Scientist: The target is a bacterial SCP2 domain-containing protein. What is its binding site like?

Target sequence: MTTKEIFNEMQKRMDGNPAKLAGIKAVYQFDISGADPGIYSVAIADGKGVVSEGTSASADITIAMASNDFADMVEGSLDSITAFMGGKLKVKGDMMLAMQLQSLIK

Starting minibinder: SKEEKNERRILLFLIMLLPLFLAIALFMAIEKGDKKKAKEALKNFKNSLKLMEDEVKEIPKNDPDYKKFKKNHKEDKKVYEALKKKLEAQ

Co-folded model of the target and the binder:
Amino acid sequence: MTTKEIFNEMQKRMDGNPAKLAGIKAVYQFDISGADPGIYSVAIADGKGVVSEGTSASADITIAMASNDFADMVEGSLDSITAFMGGKLKVKGDMMLAMQLQSLIK
Amino acid sequence: SKEEKNERRILLFLIMLLPLFLAIALFMAIEKGDKKKAKEALKNFKNSLKLMEDEVKEIPKNDPDYKKFKKNHKEDKKVYEALKKKLEAQ
């Protein structure tokens, strides 16, 4: 799947599965680099999710990775937390955004 | 079918964002030395892994995706245990 196709499918799956989104409140920005690049934002709240193309001023966290690693993550070939610990998935932006994520857990 | 397999992978990815998010929050809280926030993030991380475990169990056992996502979940549990020990050592 291309990067754009992944995010298009993500929108469809969020629209069809509000119960699985229950208990999630977060805005993720994905900065995808490499052969199939793009910037996408995923906002999830109240059992509803919205994918938008481009940067988001309200992103809780910005995730940056190469498109091949991103596709591998979606396929299950690369674990997301392992990718973070190994440097393939990078957290971008202000560390204060990461601290705001801890507040949302409360 | 191929469409059903892609649909499942996308749903698993969406659910996986929660434990990823909480693992990052836990890591940051440990680095800052904020023990109260780290303990809360650790509890939430554990709960999110339980949710992911339940979704992995829904994958047909004969589907190659079962082994892939089960392996990923096992690796996440190892990270949980390692961060728990790091927090307890402080």

Colleague: The site is mostly helical, with some strand and loop residues, and mixes hydrophobic side chains with polar and charged ones. All structures and binding effects here come from computation, not experiment.

Scientist: In the binder's helix 3, D76 lies against target I81, near the like charge of D79. What does D76->E do?

Colleague: Computed binding goes down. The glutamate hydrogen-bonds to target S80, but the binder shifts and its N72 loses a hydrogen bond to target G76, so the extra length may fit poorly. The starting design remains our template, the best so far, on which each mutant is built.

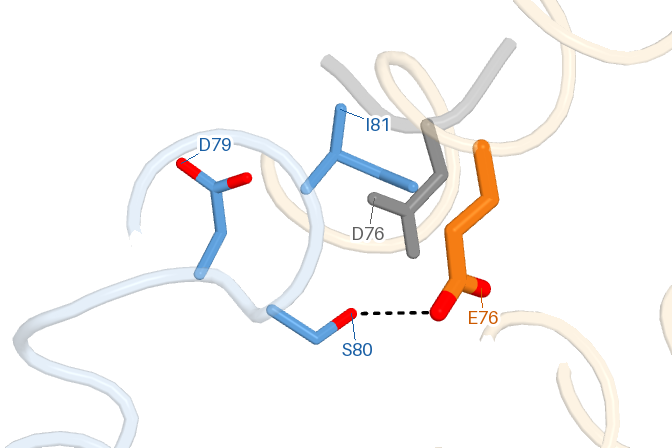
D76->E beside target D79, S80 and I81, with the old side chain gray, the new orange and target residues blue. Each close-up shows one of several predicted models, with close polar atoms joined by dashes; the description keeps to bonds found in a majority of the models.

Scientist: Binder M16 contacts target S80, F21 contacts target I61 and L101, and D65 grazes target E75. What about M16->D, F21->L and D65->K?

Colleague: The calculation disfavors them. In a shifted pose, the leucine meets target Y28 and I63, while the aspartate hydrogen-bonds to target S80 but approaches D79. Charge repulsion and the lost ring could both contribute.

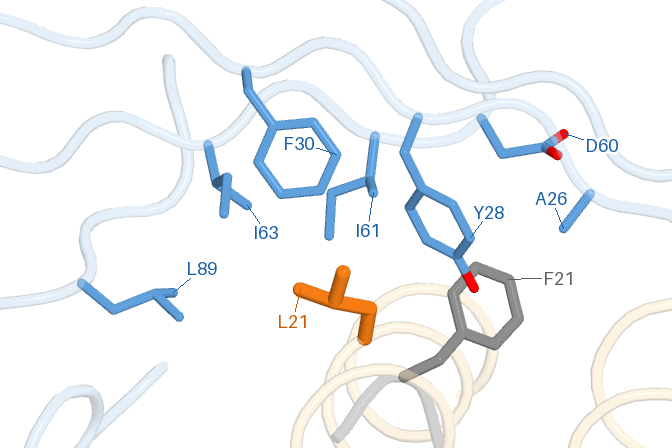
F21->L among target Y28, I61 and I63.

Scientist: And L18->M, where the leucine only brushes target I24 and Y28?

Colleague: It is predicted to be tolerated, with no gain, so the template stays. Methionine rests on target I24, apparently an even hydrophobic trade.

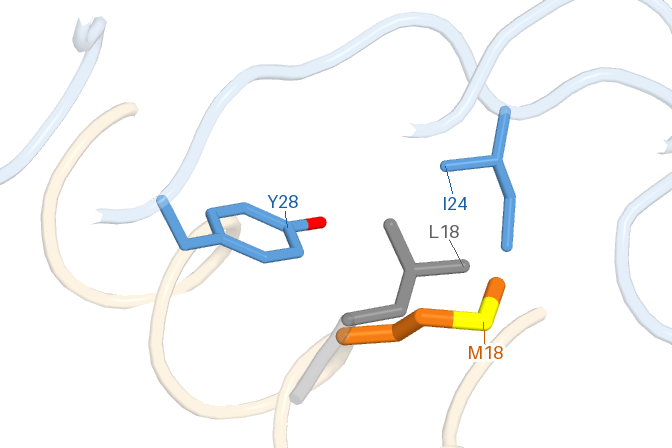
L18->M near target I24 and Y28.

Scientist: Binder E7 forms a salt bridge with target R13, F21 meets target I61 and L101, and L22 has no steady partner. How do E7->Q, F21->L and L22->R fare?

Colleague: They are predicted to weaken binding. Glutamine touches target R13 without the salt bridge, leucine keeps only target I61, and arginine finds no partner. Either lost interaction might matter.

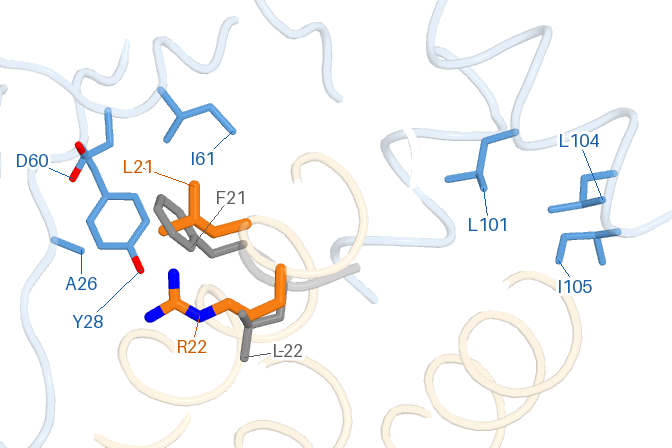
F21->L and L22->R with target I61, L101 and I105.

Scientist: Binder L11 lies on target R13 and N17, while binder A25 and Y66 make no lasting contact. What of L11->T, A25->L and Y66->H?

Colleague: Computed binding goes up sharply, and this mutant becomes the template. Threonine hydrogen-bonds to target R13, leucine reaches target M95 and M96, and histidine stays unengaged. Binder L14 also gains target L101 and I105. Added hydrophobic burial and the hydrogen bond are plausible causes, though no change is isolated.

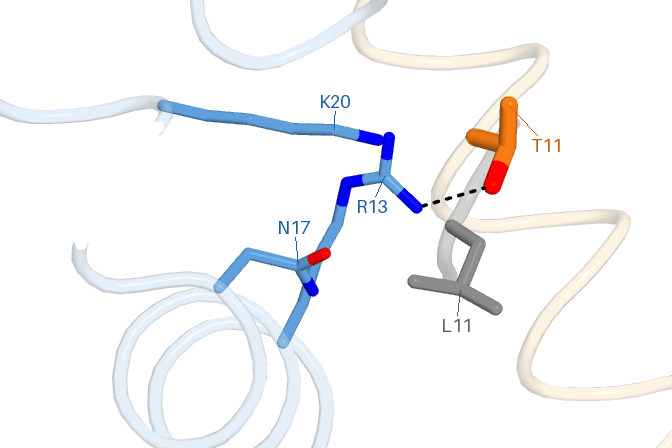
L11->T beside target R13, N17 and K20.

Scientist: Now binder F21 sits among target I61, I63, M95, A98 and M99. Binder A23 skims target I81, and binder I24 meets target F84 and M95. What follows from F21->Y, A23->I and I24->M?

Colleague: The set is predicted to be very damaging. The binder moves, putting tyrosine against target A26, D60 and I61, isoleucine against I81 and L101, and methionine against I61 and L97. The template's fit may leave little room for a hydroxyl or extra bulk.

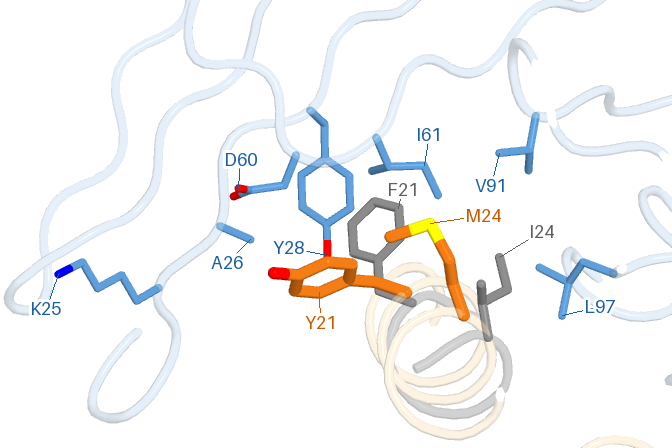
F21->Y and I24->M near target A26, D60, I61 and L97, with the old binder overlaid on the new pose.

Scientist: What about A23->M alone, at that glancing contact with target I81?

Colleague: It is strongly disfavored by the calculation. Methionine reaches target I81 and F84, but binder L14 loses target L101, and binder E75 loses target D79. A large side chain here probably disturbs the surrounding fit.

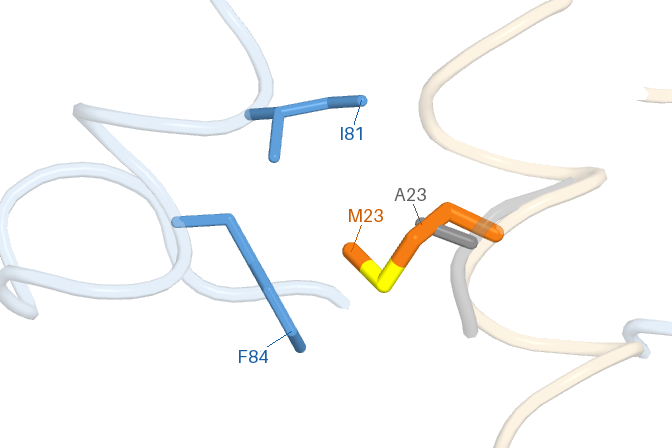
A23->M beside target I81 and F84.

Scientist: Binder P19, in helix 1, also just reaches target I81. What does P19->N do?

Colleague: It is predicted to strengthen binding and joins the template. Asparagine hardly touches target I81 either, but nearby packing rearranges, with binder L14 gaining target R13 and L104. Proline lacks the backbone NH that helices use for hydrogen bonding, so replacing it may let this helix settle better.

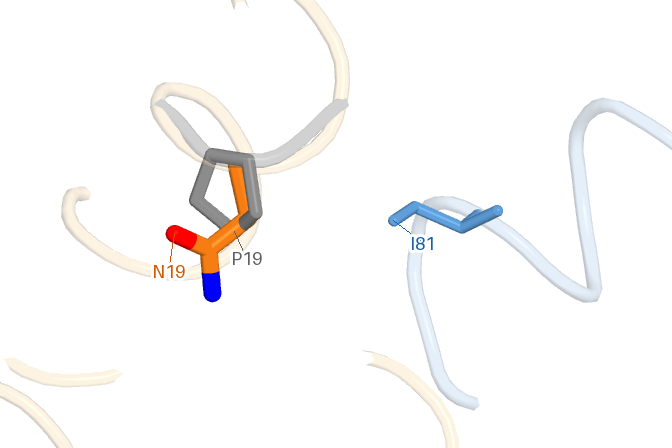
P19->N near target I81.

Scientist: Binder F13 contacts target M10, F70, M73 and V74; binder L17, target F30, I63 and L101; and binder L25, target M95, M96 and M99. How about F13->M, L17->Y and L25->Y?

Colleague: Computed binding holds level, and the template stays. Methionine meets target I6, F70 and V74, binder Y17 meets target F30, I63, F70 and M73, and binder Y25 keeps the same methionines. These bulky replacements seem to preserve hydrophobic coverage.

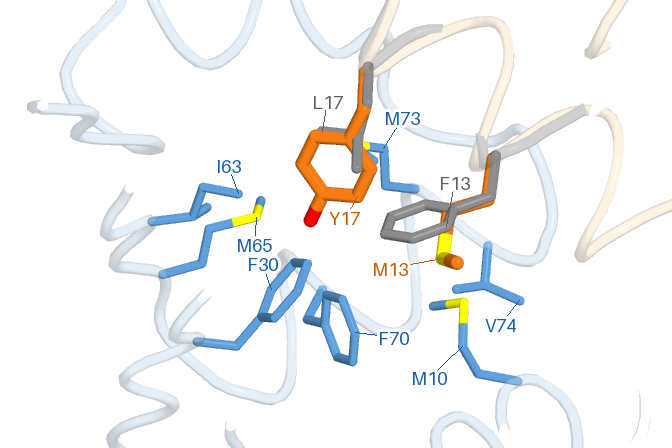
L17->Y and F13->M among target F30, I63, F70 and V74.

Scientist: Suppose L17->Y, at that same patch, comes with R9->Y and L51->M. Binder R9 rests on target E75, and binder L51 grazes target I105.

Colleague: Computed binding falls steeply. The predicted arrangement is too uncertain for contacts to explain why. Since the tyrosine at 17 is tolerated in other company, it cannot simply take the blame.

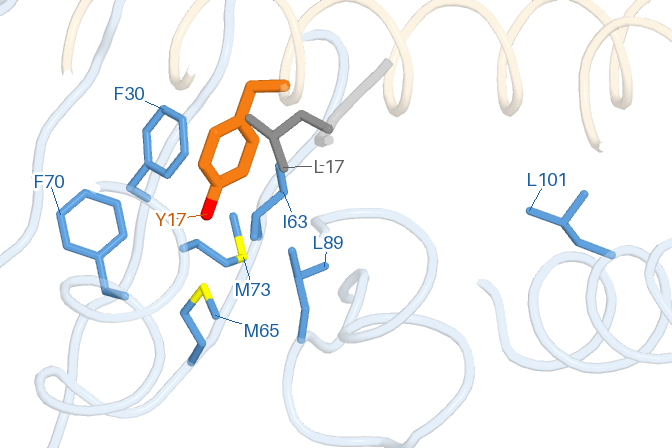
L17->Y with target F30, I63 and L101.

Scientist: And R9->Q by itself, at the contact with target E75?

Colleague: That is predicted to be neutral and is not kept. Glutamine only brushes target M1, V74 and E75, suggesting that the arginine's contact is dispensable.

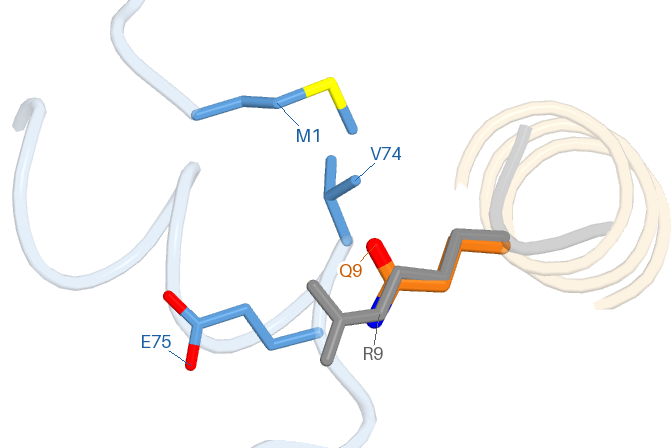
R9->Q near target M1, V74 and E75.

Scientist: What happens with L25->K, where leucine covers target M95, M96 and M99?

Colleague: It is predicted to weaken binding greatly. Lysine finds no stable contact, the pose shifts, and binder T11 loses its hydrogen bond to target R13. The methionine patch accepts leucine or tyrosine but probably cannot bury a charge.

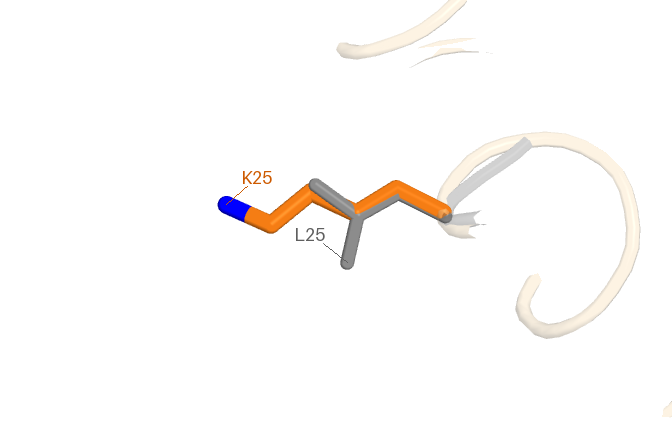
L25->K with the old binder overlaid on the new pose and no target residue near enough to draw.

Scientist: Binder D65 sits at the fringe of target E75. Does reversing its charge with D65->R matter?

Colleague: Computed binding is about the same, so the template stands. Arginine forms a salt bridge with target E75, as does binder R9, but such pairs may barely repay the cost of shedding water.

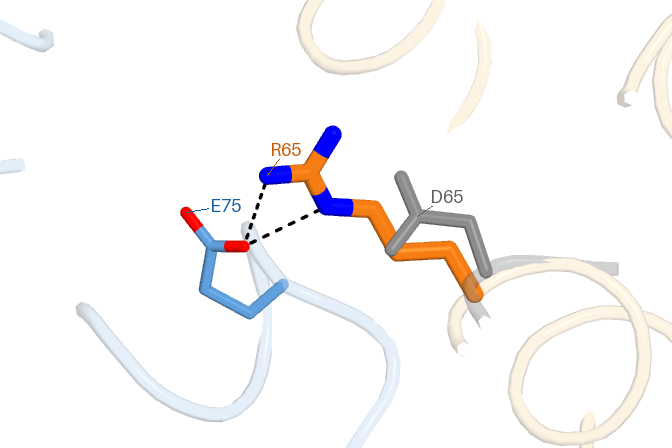
D65->R beside target E75.

Scientist: Nearby, binder F69 leans on target E75 and G76. What about F69->M?

Colleague: The calculation is indifferent, and phenylalanine stays. Methionine scarcely reaches target G76, while binder K68 gains a salt bridge to target E75. Either the ring adds little or the new pair compensates.

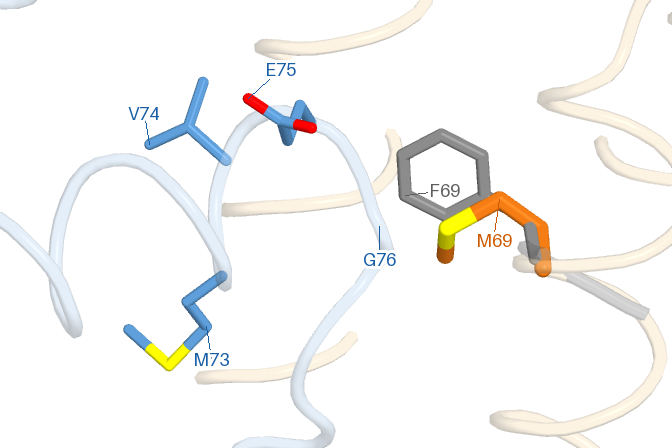
F69->M near target V74, E75 and G76.

Scientist: In helix 2, binder L51 lightly touches target I105. What does L51->Q do?

Colleague: It is predicted to be tolerated, without being carried forward. Glutamine makes the same faint contact, so this position seems peripheral.

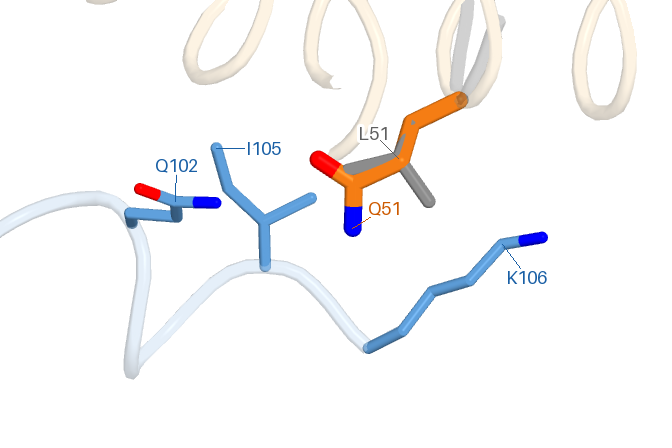
L51->Q near target Q102, I105 and K106.

Scientist: Then consider L51->R there, with L18->V and L20->Q. Binder L18 lies on target M99, Q102 and I105, and binder L20 on target I81, F84 and L89.

Colleague: This mutant is disfavored by the calculation. Arginine settles against target I105, valine meets L101 and Q102, and glutamine retains only F84. Shortening one leucine and making another polar likely costs hydrophobic burial.

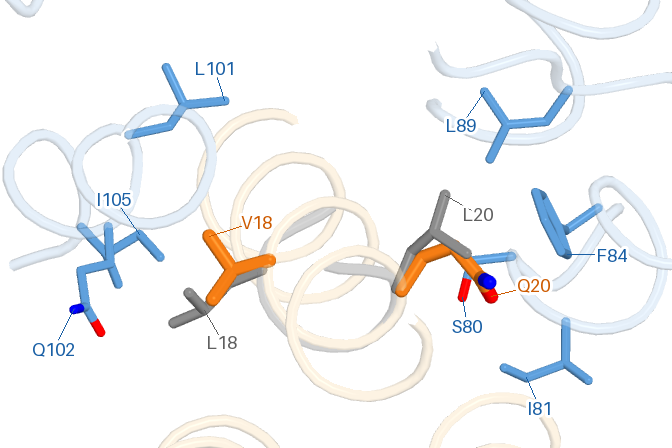
L20->Q and L18->V among target I81, F84, L89, L101 and Q102.

Scientist: Binder F21 contacts target I63, M95 and A98, and binder A23 skims target I81. The binder's E75 hydrogen-bonds to target T82 beside the like-charged D79. What of F21->L, A23->I and E75->L?

Colleague: Computed binding drops. Binder L21 meets target I61, V91 and A98, the isoleucine meets target I81, and binder L75 meets target D79 and I81. Any relief of repulsion may be outweighed by the lost ring, the lost hydrogen bond or crowding at 23.

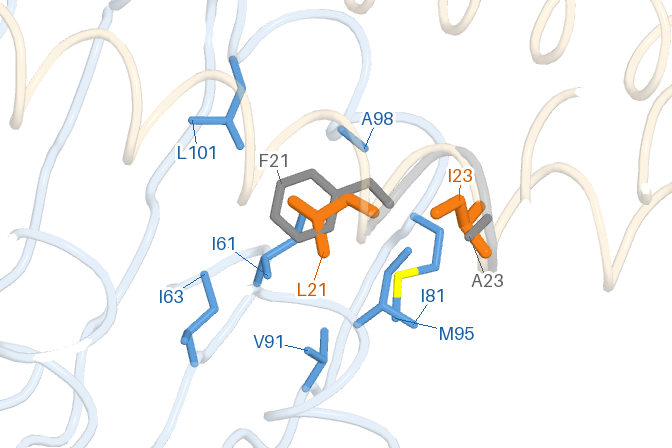
F21->L and A23->I among target I61, I81, V91 and A98.

Scientist: And L18->K, F21->A and E40->K? Binder L18 and F21 have the partners just described, while binder E40 has no regular one.

Colleague: Together they are predicted to be severely damaging. Binder K18 hydrogen-bonds to target Q102 but gives up M99 and I105, alanine touches target M95 and M99, and binder K40 stays unengaged. Removing two large hydrophobic side chains probably leaves the site underfilled.

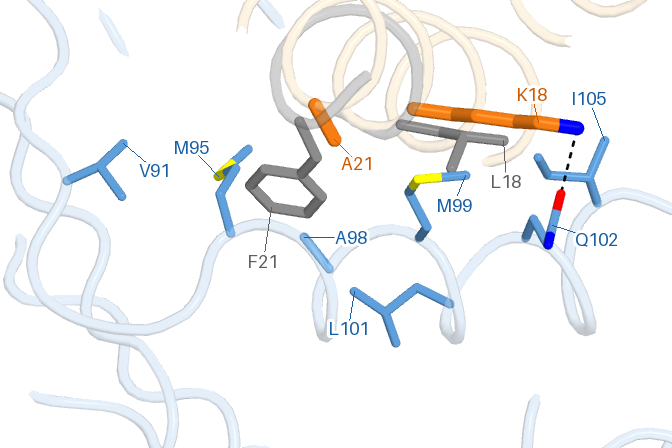
F21->A and L18->K among target M95, A98, M99 and Q102.

Scientist: Which design comes out best overall?

Colleague: The one carrying L11->T, P19->N, A25->L and Y66->H. Its computed binding is far better than the start's, and its interface is confidently predicted.

Final sequence: SKEEKNERRITLFLIMLLNLFLAILLFMAIEKGDKKKAKEALKNFKNSLKLMEDEVKEIPKNDPDHKKFKKNHKEDKKVYEALKKKLEAQ

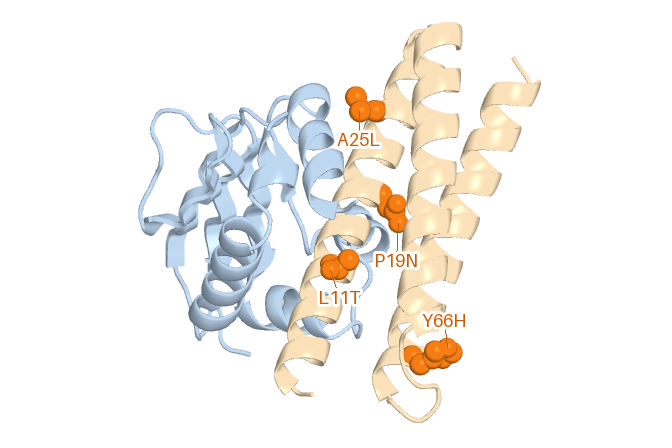
The final complex, with the target pale blue, the binder pale orange and side chains that differ from the start as orange spheres.

Scientist: So what does this target want from a binder?

Colleague: The predictions favor a helix with a broad hydrophobic face. Binder F13 and L17 cover the target's F70 and F30 region, binder L14 and L18 its helix around I105, and binder L20 and I24 its F84. Binder F21 and L25 lie around target M95. Position 25 suits a large, uncharged side chain, and every mutant replacing F21 is disfavored, though always alongside other changes.

They also favor a small alanine at 23 and asparagine over proline at 19. Around the hydrophobic face, binder T11, E55, N72 and E75 make polar contacts with target R13, K106, G76 and T82 respectively, while extra salt bridges to target E75 bring no predicted gain. The calculations argue against bulk at 23, a longer acid at 76, and shrinking or charging the hydrophobic face.